The target is a TetR-like C-terminal domain-containing protein from Catenulispora, and the sequence used here may cover just one domain.

Target sequence: TIPDPFTALVAELTDFQRGVSRPGRLSLVGTMLQENTDPQVQQRYQARVIHPRRHRITAILQAAQALGQIDHDADLTLAVPMCTGTWYGRALAGDPIPTDWPTRTATLVWRALGGEAREAQS

The starting design, an 86-residue minibinder: RKRKKRSKDRLADFMYDAVDGMIDDTGLEDDKLYKEIRSKFRRKIKEARDNAGSPDEYFDAFLEVLEELMDFFEEYDDEDAEEEDQ

In silico complex, binder last:
Amino acid sequence: TIPDPFTALVAELTDFQRGVSRPGRLSLVGTMLQENTDPQVQQRYQARVIHPRRHRITAILQAAQALGQIDHDADLTLAVPMCTGTWYGRALAGDPIPTDWPTRTATLVWRALGGEAREAQS
Amino acid sequence: RKRKKRSKDRLADFMYDAVDGMIDDTGLEDDKLYKEIRSKFRRKIKEARDNAGSPDEYFDAFLEVLEELMDFFEEYDDEDAEEEDQ
Repeated sequence: TIPDPFTALVAELTDFQRGVSRPGRLSLVGTMLQENTDPQVQQRYQARVIHPRRHRITAILQAAQALGQIDHDADLTLAVPMCTGTWYGRALAGDPIPTDWPTRTATLVWRALGGEAREAQS
Repeated sequence: RKRKKRSKDRLADFMYDAVDGMIDDTGLEDDKLYKEIRSKFRRKIKEARDNAGSPDEYFDAFLEVLEELMDFFEEYDDEDAEEEDQ
């Protein structure tokens, strides 16, 4: 991660958007959510695909807390899934996902956690 | 009781279904091409199963096969972008 947590979050979400937009990736995610999918498959996918990104986002938000950029006691348990959840919400609704989704999402997350809006480097 | 065959067999079944689903989502209507892609990538999954020393290694190899399938579709779209109507 980089020492500027807001910029790091934007970069992480940019990478997420690129990866999840690849052909077939969303279908795979959908398969992981089906009730009859083998739990050991779900666990392996989570460990290799889902959790590493969530761990990086957690580390970024923890750094922001340590620097006083968001509330020291911010609820990261829900904040972390908020970061990628807006993408899935728009996709499920059939809405276009704007190319600036990463910055707009990071901005909303900062404000929700008691921080001020910041600008990411282009 | 916890059979080794069951773990890798269940992974293989899932992996074959995942490949099918990804191809189906492309909306490919050319039956010949569909069968060729499906056969190619299911064979890669079978080879990954034969070569992996553990279910964890098999799953890692599976993710690489999926990356190859995504690459194929990205390249297919580029090649299929020829002039379609005049």

The site combines helices and loops. Its nonpolar side chains include Leu28, Met32 and Val41, and it offers positive charge at Arg22 and Arg25, and again at Arg44 and Arg48. The binder's third helix lies along these arginines, while its first helix reaches target residues from Gly24 to Val41.

Every structure and every binding outcome described here comes from computation rather than from experiment. Each mutant is made from the running best and compared with it, and replacements always refer to binder positions.

What happens with M70E, which puts an acid in place of a methionine on the third helix?

Prediction: The modelled interaction gets weaker. Met70 rests against the target's Arg22 and Arg25. Glu70 forms salt bridges with both, but the binder's Glu67 loses its own bridges to them. In this setting, the new acid may simply displace an existing partner. The starting design remains the running best.

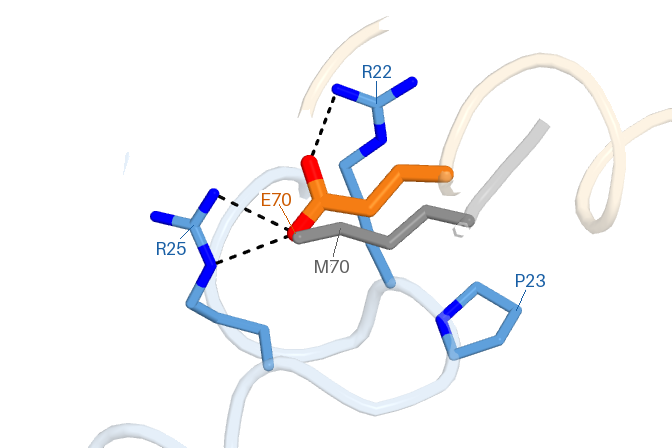
M70E is shown near Arg22, Pro23 and Arg25, with the old side chain gray, the new one orange and the target's residues blue. These views use one predicted model apiece and draw its polar contacts as dashes; some don't hold up in repeat predictions, and the text doesn't count them.

How does L63N, a polar replacement on the same helix, fare?

Prediction: It is computed to be highly unfavorable. Leu63 lies against the target's Arg48, whose side chain has a nonpolar stem below its charged tip. Asparagine probably suits that surface less well, though the mutant cannot be placed reliably enough to check. It is dropped.

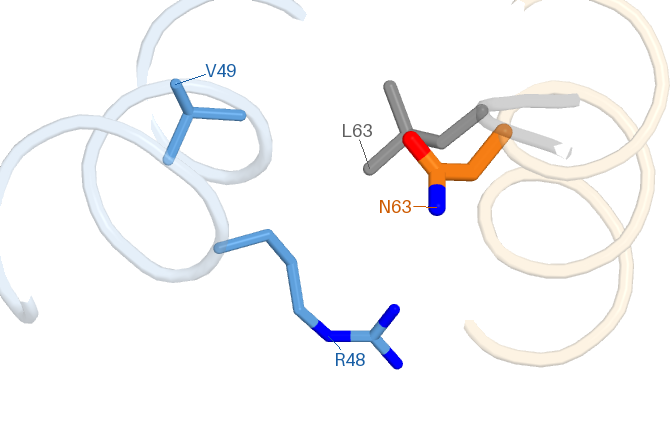
L63N is shown beside target residues Arg48 and Val49.

What does F14T do on the first helix?

Prediction: The modelled interaction stays about the same. Phe14 touches the target's Leu28, Thr31, Met32 and Val41, whereas Thr14 reaches only Val41. Elsewhere, the binder's Asp25 settles against target Ser27. The aromatic ring appears dispensable despite its broad reach, but the running best does not change.

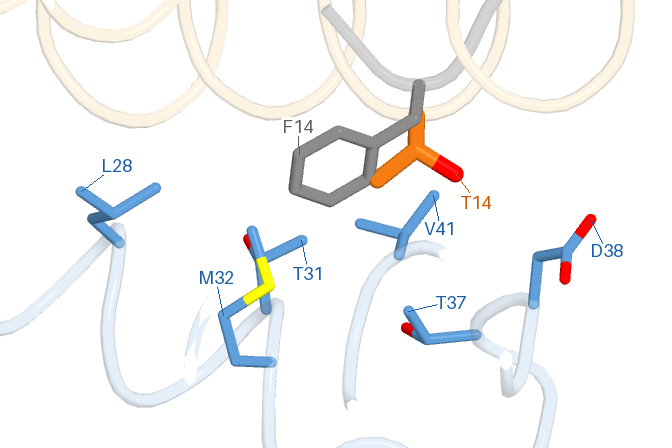
F14T is shown among target residues including Leu28, Thr31, Met32 and Val41.

What about M22L, P55G, F59W and E74D together?

Prediction: The modelled interaction gets much weaker. In the running best, Met22 touches target Gly24, Pro55 grazes target Arg44, and Phe59 sits against target Arg44, Tyr45 and Arg48. Glu74 pairs with target Arg22 and leans on Pro23. Tryptophan might crowd its neighbors, or the shorter aspartate might fall short, but the mutant has no dependable bound structure and no replacement can be singled out. None is kept.

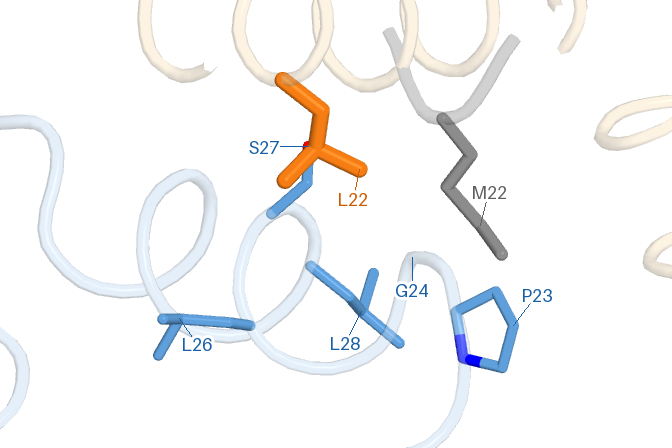
M22L, laid onto the earlier design's pose, is shown near target Gly24, Ser27 and Leu28.

Where does the combination of D25V, L66W, M70D and E74N lead?

Prediction: This set is computed to be strongly unfavorable. It removes the Asp25 side chain that hydrogen-bonds to target Ser27 and the Glu74 charge that meets target Arg22. It also shortens Met70, beside target Arg22 and Arg25, and enlarges Leu66, which just reaches target Leu28. Any of these could matter, and the new contacts are too uncertain to read. The set is discarded.

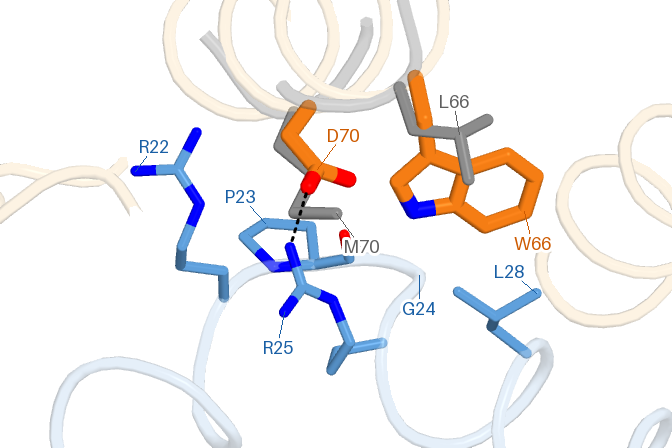
M70D and L66W are shown with target residues including Arg22, Arg25 and Leu28.

How do S7G, D60K, M70F and F73T work as a group?

Prediction: The modelled interaction becomes far weaker. Beforehand, Ser7 brushes target Gln40, Asp60 forms a salt bridge with target Arg48, Met70 lies along target Arg22 and Arg25, and Phe73 covers target Pro23. Afterward, no convincing arrangement emerges. Repulsion between Lys60 and target Arg48 is one plausible cause, though it is not tested alone. The starting design stays.

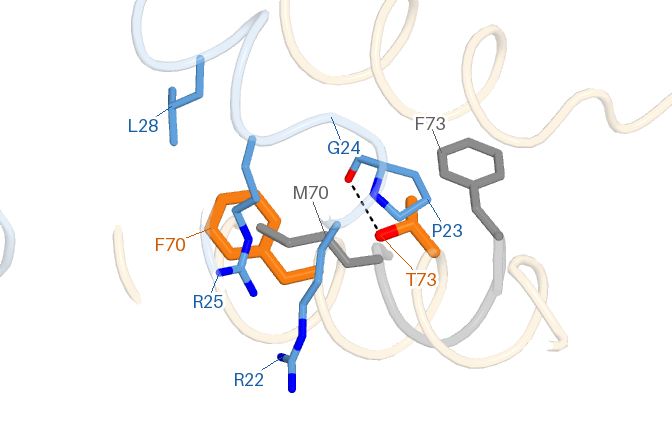
M70F and F73T are shown near target Arg22, Pro23 and Arg25.

What follows from the neighboring replacements F73W and E74Y?

Prediction: The pair is computed to be very unfavorable. Phe73 and Glu74 both touch the target's Pro23, and Glu74 also pairs with its Arg22. Losing that charge while adding bulk may fit this loop poorly, although the mutant's position on the target is unresolved. Neither replacement is retained.

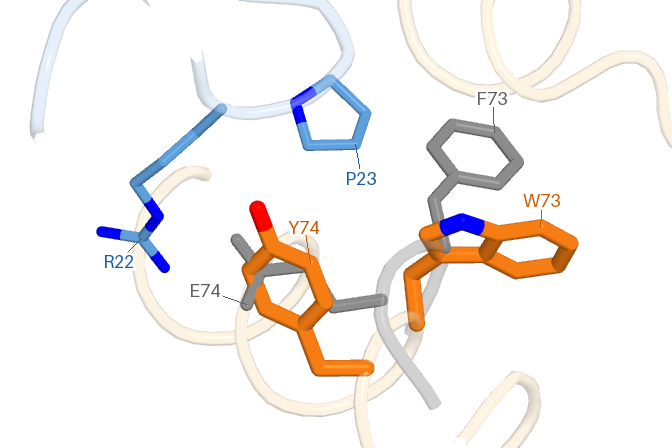
E74Y and F73W are shown beside target Arg22 and Pro23.

What happens when F14S puts serine on the first helix?

Prediction: The modelled interaction gets stronger. Of the ring's former partners, Ser14 keeps only target Val41, but it adds a hydrogen bond to the backbone of target Asp38. Along the helix, Leu11 now meets target Gln40, Met22 meets target Leu28, and the backbone of Gly21 takes over from Asp25 in hydrogen-bonding to target Ser27.

A small side chain seems to let the helix settle differently. Threonine also has a hydroxyl, but its extra methyl group may prevent the same fit. F14S is carried forward.

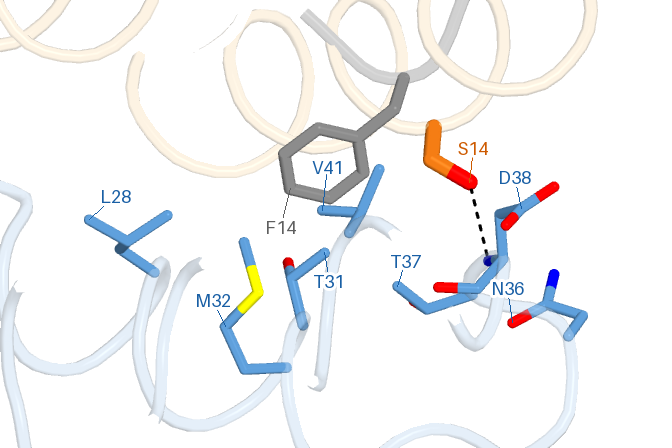
F14S is shown with target residues including Leu28, Thr37, Asp38 and Val41.

How does M70E behave with Ser14 in place?

Prediction: Here the modelled interaction gets much weaker. Glu70 again forms salt bridges with target Arg22 and Arg25, where methionine had rested, and the binder's Glu67 loses its bridge to Arg22. These contacts do not explain why the penalty is larger this time. The running best keeps Met70.

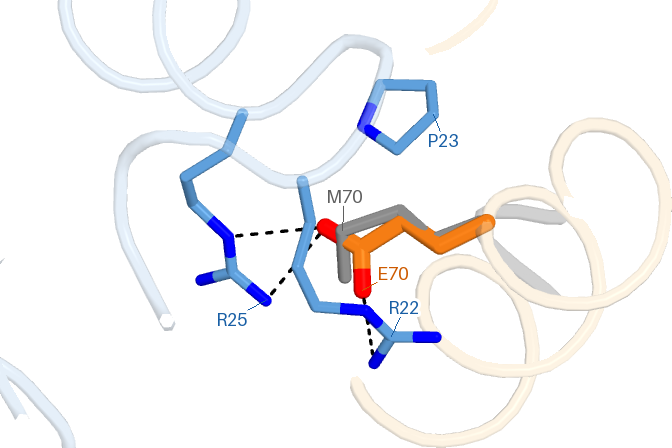
M70E is shown next to target Arg22, Pro23 and Arg25.

What is the effect of D25S, which takes a charge off the first helix?

Prediction: The replacement is computed to be favorable. Asp25 presses against target Ser27 without its original hydrogen bond. Ser25 only skims target Gly24 and Ser27, while the backbone of the binder's Met22 gains a hydrogen bond to Ser27. The smaller, neutral residue may give the backbone room to approach. D25S joins the running best.

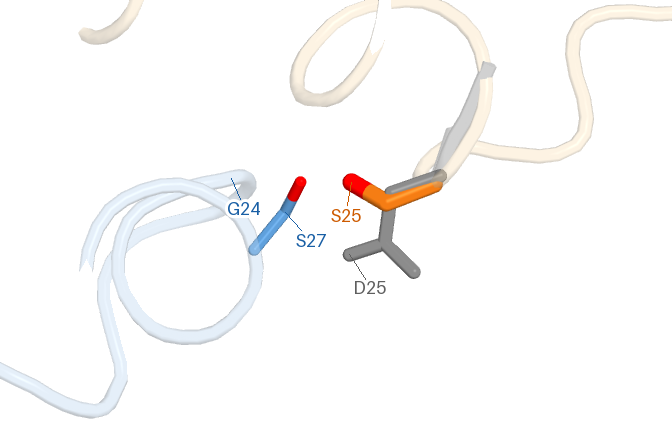
D25S is shown near target Gly24 and Ser27.

What do S7E and D17R bring to the same helix?

Prediction: Together they make the modelled interaction stronger. Ser7 has no consistent partner in the running best, and Asp17 only grazes target Thr31. Glu7 now forms a salt bridge with target Arg44, while Arg17 lies against target Asn36 and hydrogen-bonds to it. Longer side chains apparently bring polar partners within reach, though their separate contributions are unknown. Both are kept.

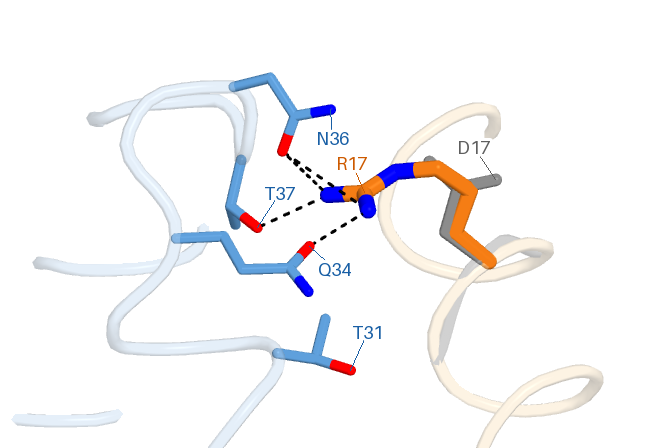
D17R is shown with target Thr31, Gln34, Asn36 and Thr37.

How does the binder respond to L28F and F73L?

Prediction: There is little change in the modelled interaction. The binder's position 28 sits in a loop and makes no lasting target contact as either residue. On the third helix, Leu73 touches target Pro23 just as Phe73 does. The running best stays as it is.

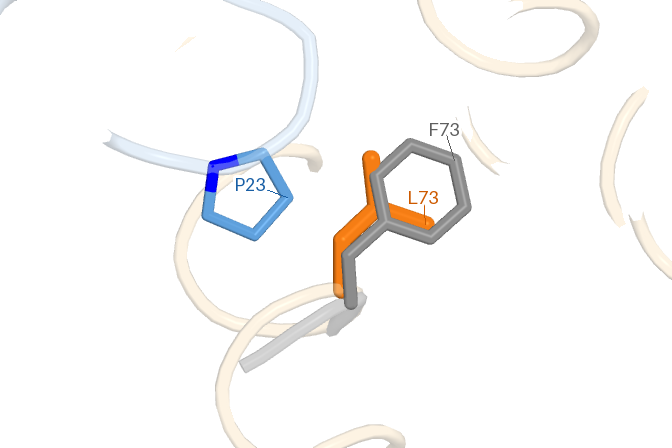
F73L is shown beside target Pro23.

What comes of combining L11M, L63M, L66V and M70E?

Prediction: The combination is computed to be favorable. Met11 keeps leucine's contacts with target Gln40 and Val41, and Val66 stays on target Leu28. Position 63 shifts from target Arg48 and Val49 to Tyr45, while Glu70 forms salt bridges with methionine's former neighbors, target Arg22 and Arg25. Elsewhere, Ala18 gains contact with target Thr31, Ser14 leaves target Val41, and Glu67 loses its bridge to target Arg22.

Since M70E alone is computed to be unfavorable, its companions may either outweigh its cost or alter its surroundings. All four are carried forward, with credit going to the group.

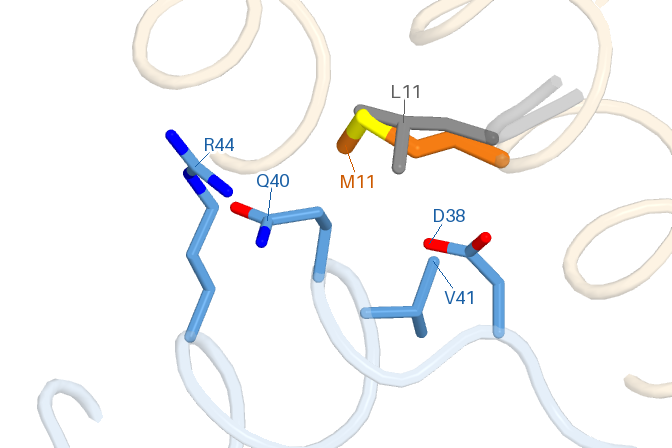
L11M is shown near target Asp38, Gln40, Val41 and Arg44.

What does A18W, a larger side chain on the first helix, do?

Prediction: The modelled interaction gets far weaker. Ala18 touches only target Thr31, whereas Trp18 also reaches Leu28, Met32, Thr37, Val41 and Tyr45. The added contacts do not account for the result. Perhaps the ring is hard to accommodate where the helix runs close to the target. Alanine stays.

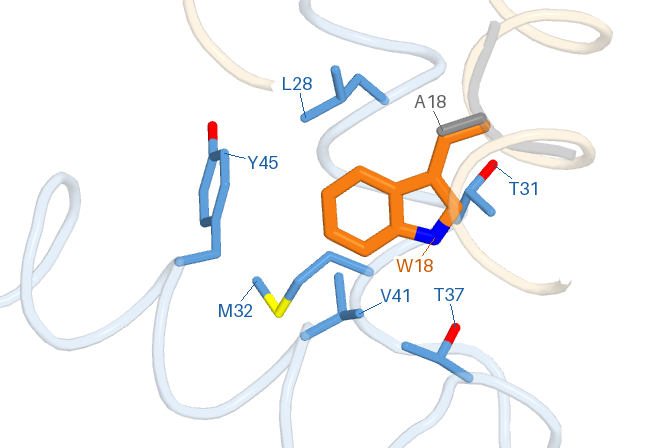
A18W is shown among target Leu28, Thr31, Met32, Thr37, Val41 and Tyr45.

How does F73L fare on its own?

Prediction: The modelled interaction is essentially unchanged. Leucine and phenylalanine both rest on the target's Pro23, which suggests that this nonpolar contact does not require an aromatic ring. The running best retains Phe73.

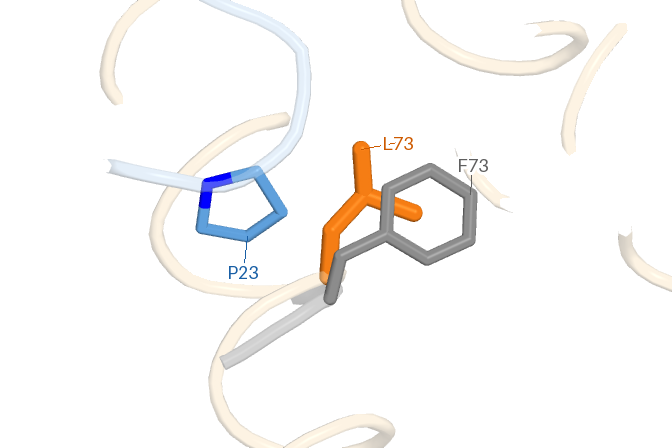
F73L is shown with the target's Pro23.

What happens with R10K, M11T, D56E and E70K together?

Prediction: This mutant is computed to be highly unfavorable. In the running best, Arg10 pairs with target Asp38, Met11 touches target Gln40 and Val41, Asp56 bridges to target Arg44 and Arg48, and Glu70 bridges to target Arg22 and Arg25. Lys70 would face like charges, a likely liability, but the other replacements could contribute, and there is no trustworthy placement to inspect. The set is dropped.

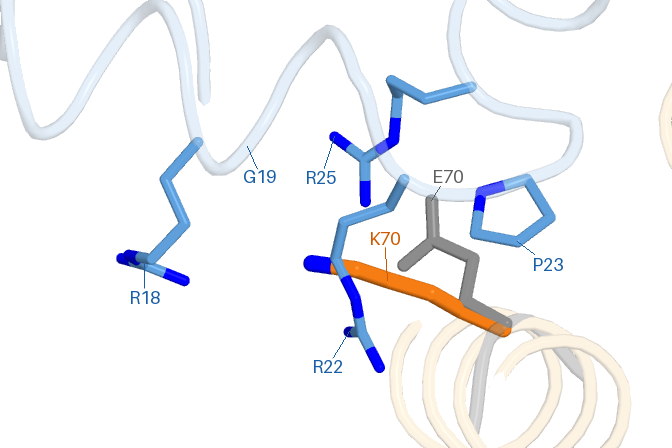
E70K, laid onto the earlier design's pose, is shown near target Arg18, Arg22 and Arg25.

The best design overall carries S7E, L11M, F14S, D17R, D25S, L63M, L66V and M70E. Its modelled interaction is much stronger than the starting design's, and its interface is predicted with confidence.

Final sequence: RKRKKREKDRMADSMYRAVDGMIDSTGLEDDKLYKEIRSKFRRKIKEARDNAGSPDEYFDAFMEVVEELEDFFEEYDDEDAEEEDQ

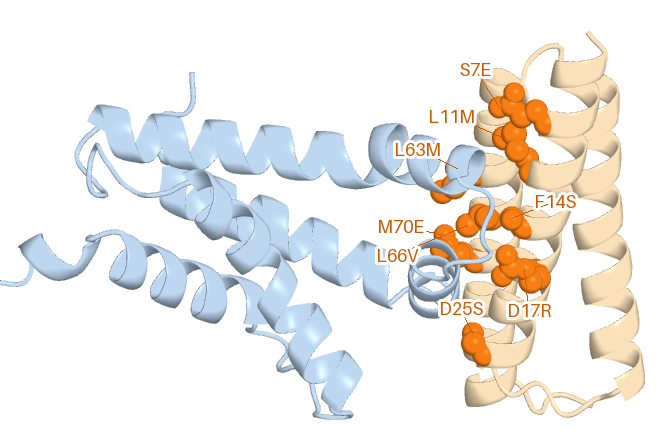
The whole final complex is shown with the target pale blue, the binder pale orange and the side chains that differ from the start as orange spheres.

On the binder's first helix, the predictions favor long charged side chains where polar partners are available: Glu7 for target Arg44, Arg10 for target Asp38, and Arg17 for target Gln34 and Asn36. Met11 and Met22 supply nonpolar contact. Small residues suit positions 14, 18 and 25, and backbone hydrogen bonds link Ser14 to target Asp38 and Gly21 to target Ser27.

On the third helix, the favored design presents acids to the target's arginines, with Asp56 and Asp60 at the Arg44 and Arg48 patch, and Asp71 and Glu74 at Arg22. Glu70 joins them, but comes out ahead only with its companion replacements. Nonpolar Phe59, Met63, Val66 and Phe73 cover target Tyr45, Leu28 and Pro23, and leucine serves about equally well at 73.

The predictions argue against tryptophan at 18, asparagine at 63 and M70E alone. Less directly, the combined mutants caution against lysine facing the target's arginines and against giving up Glu74.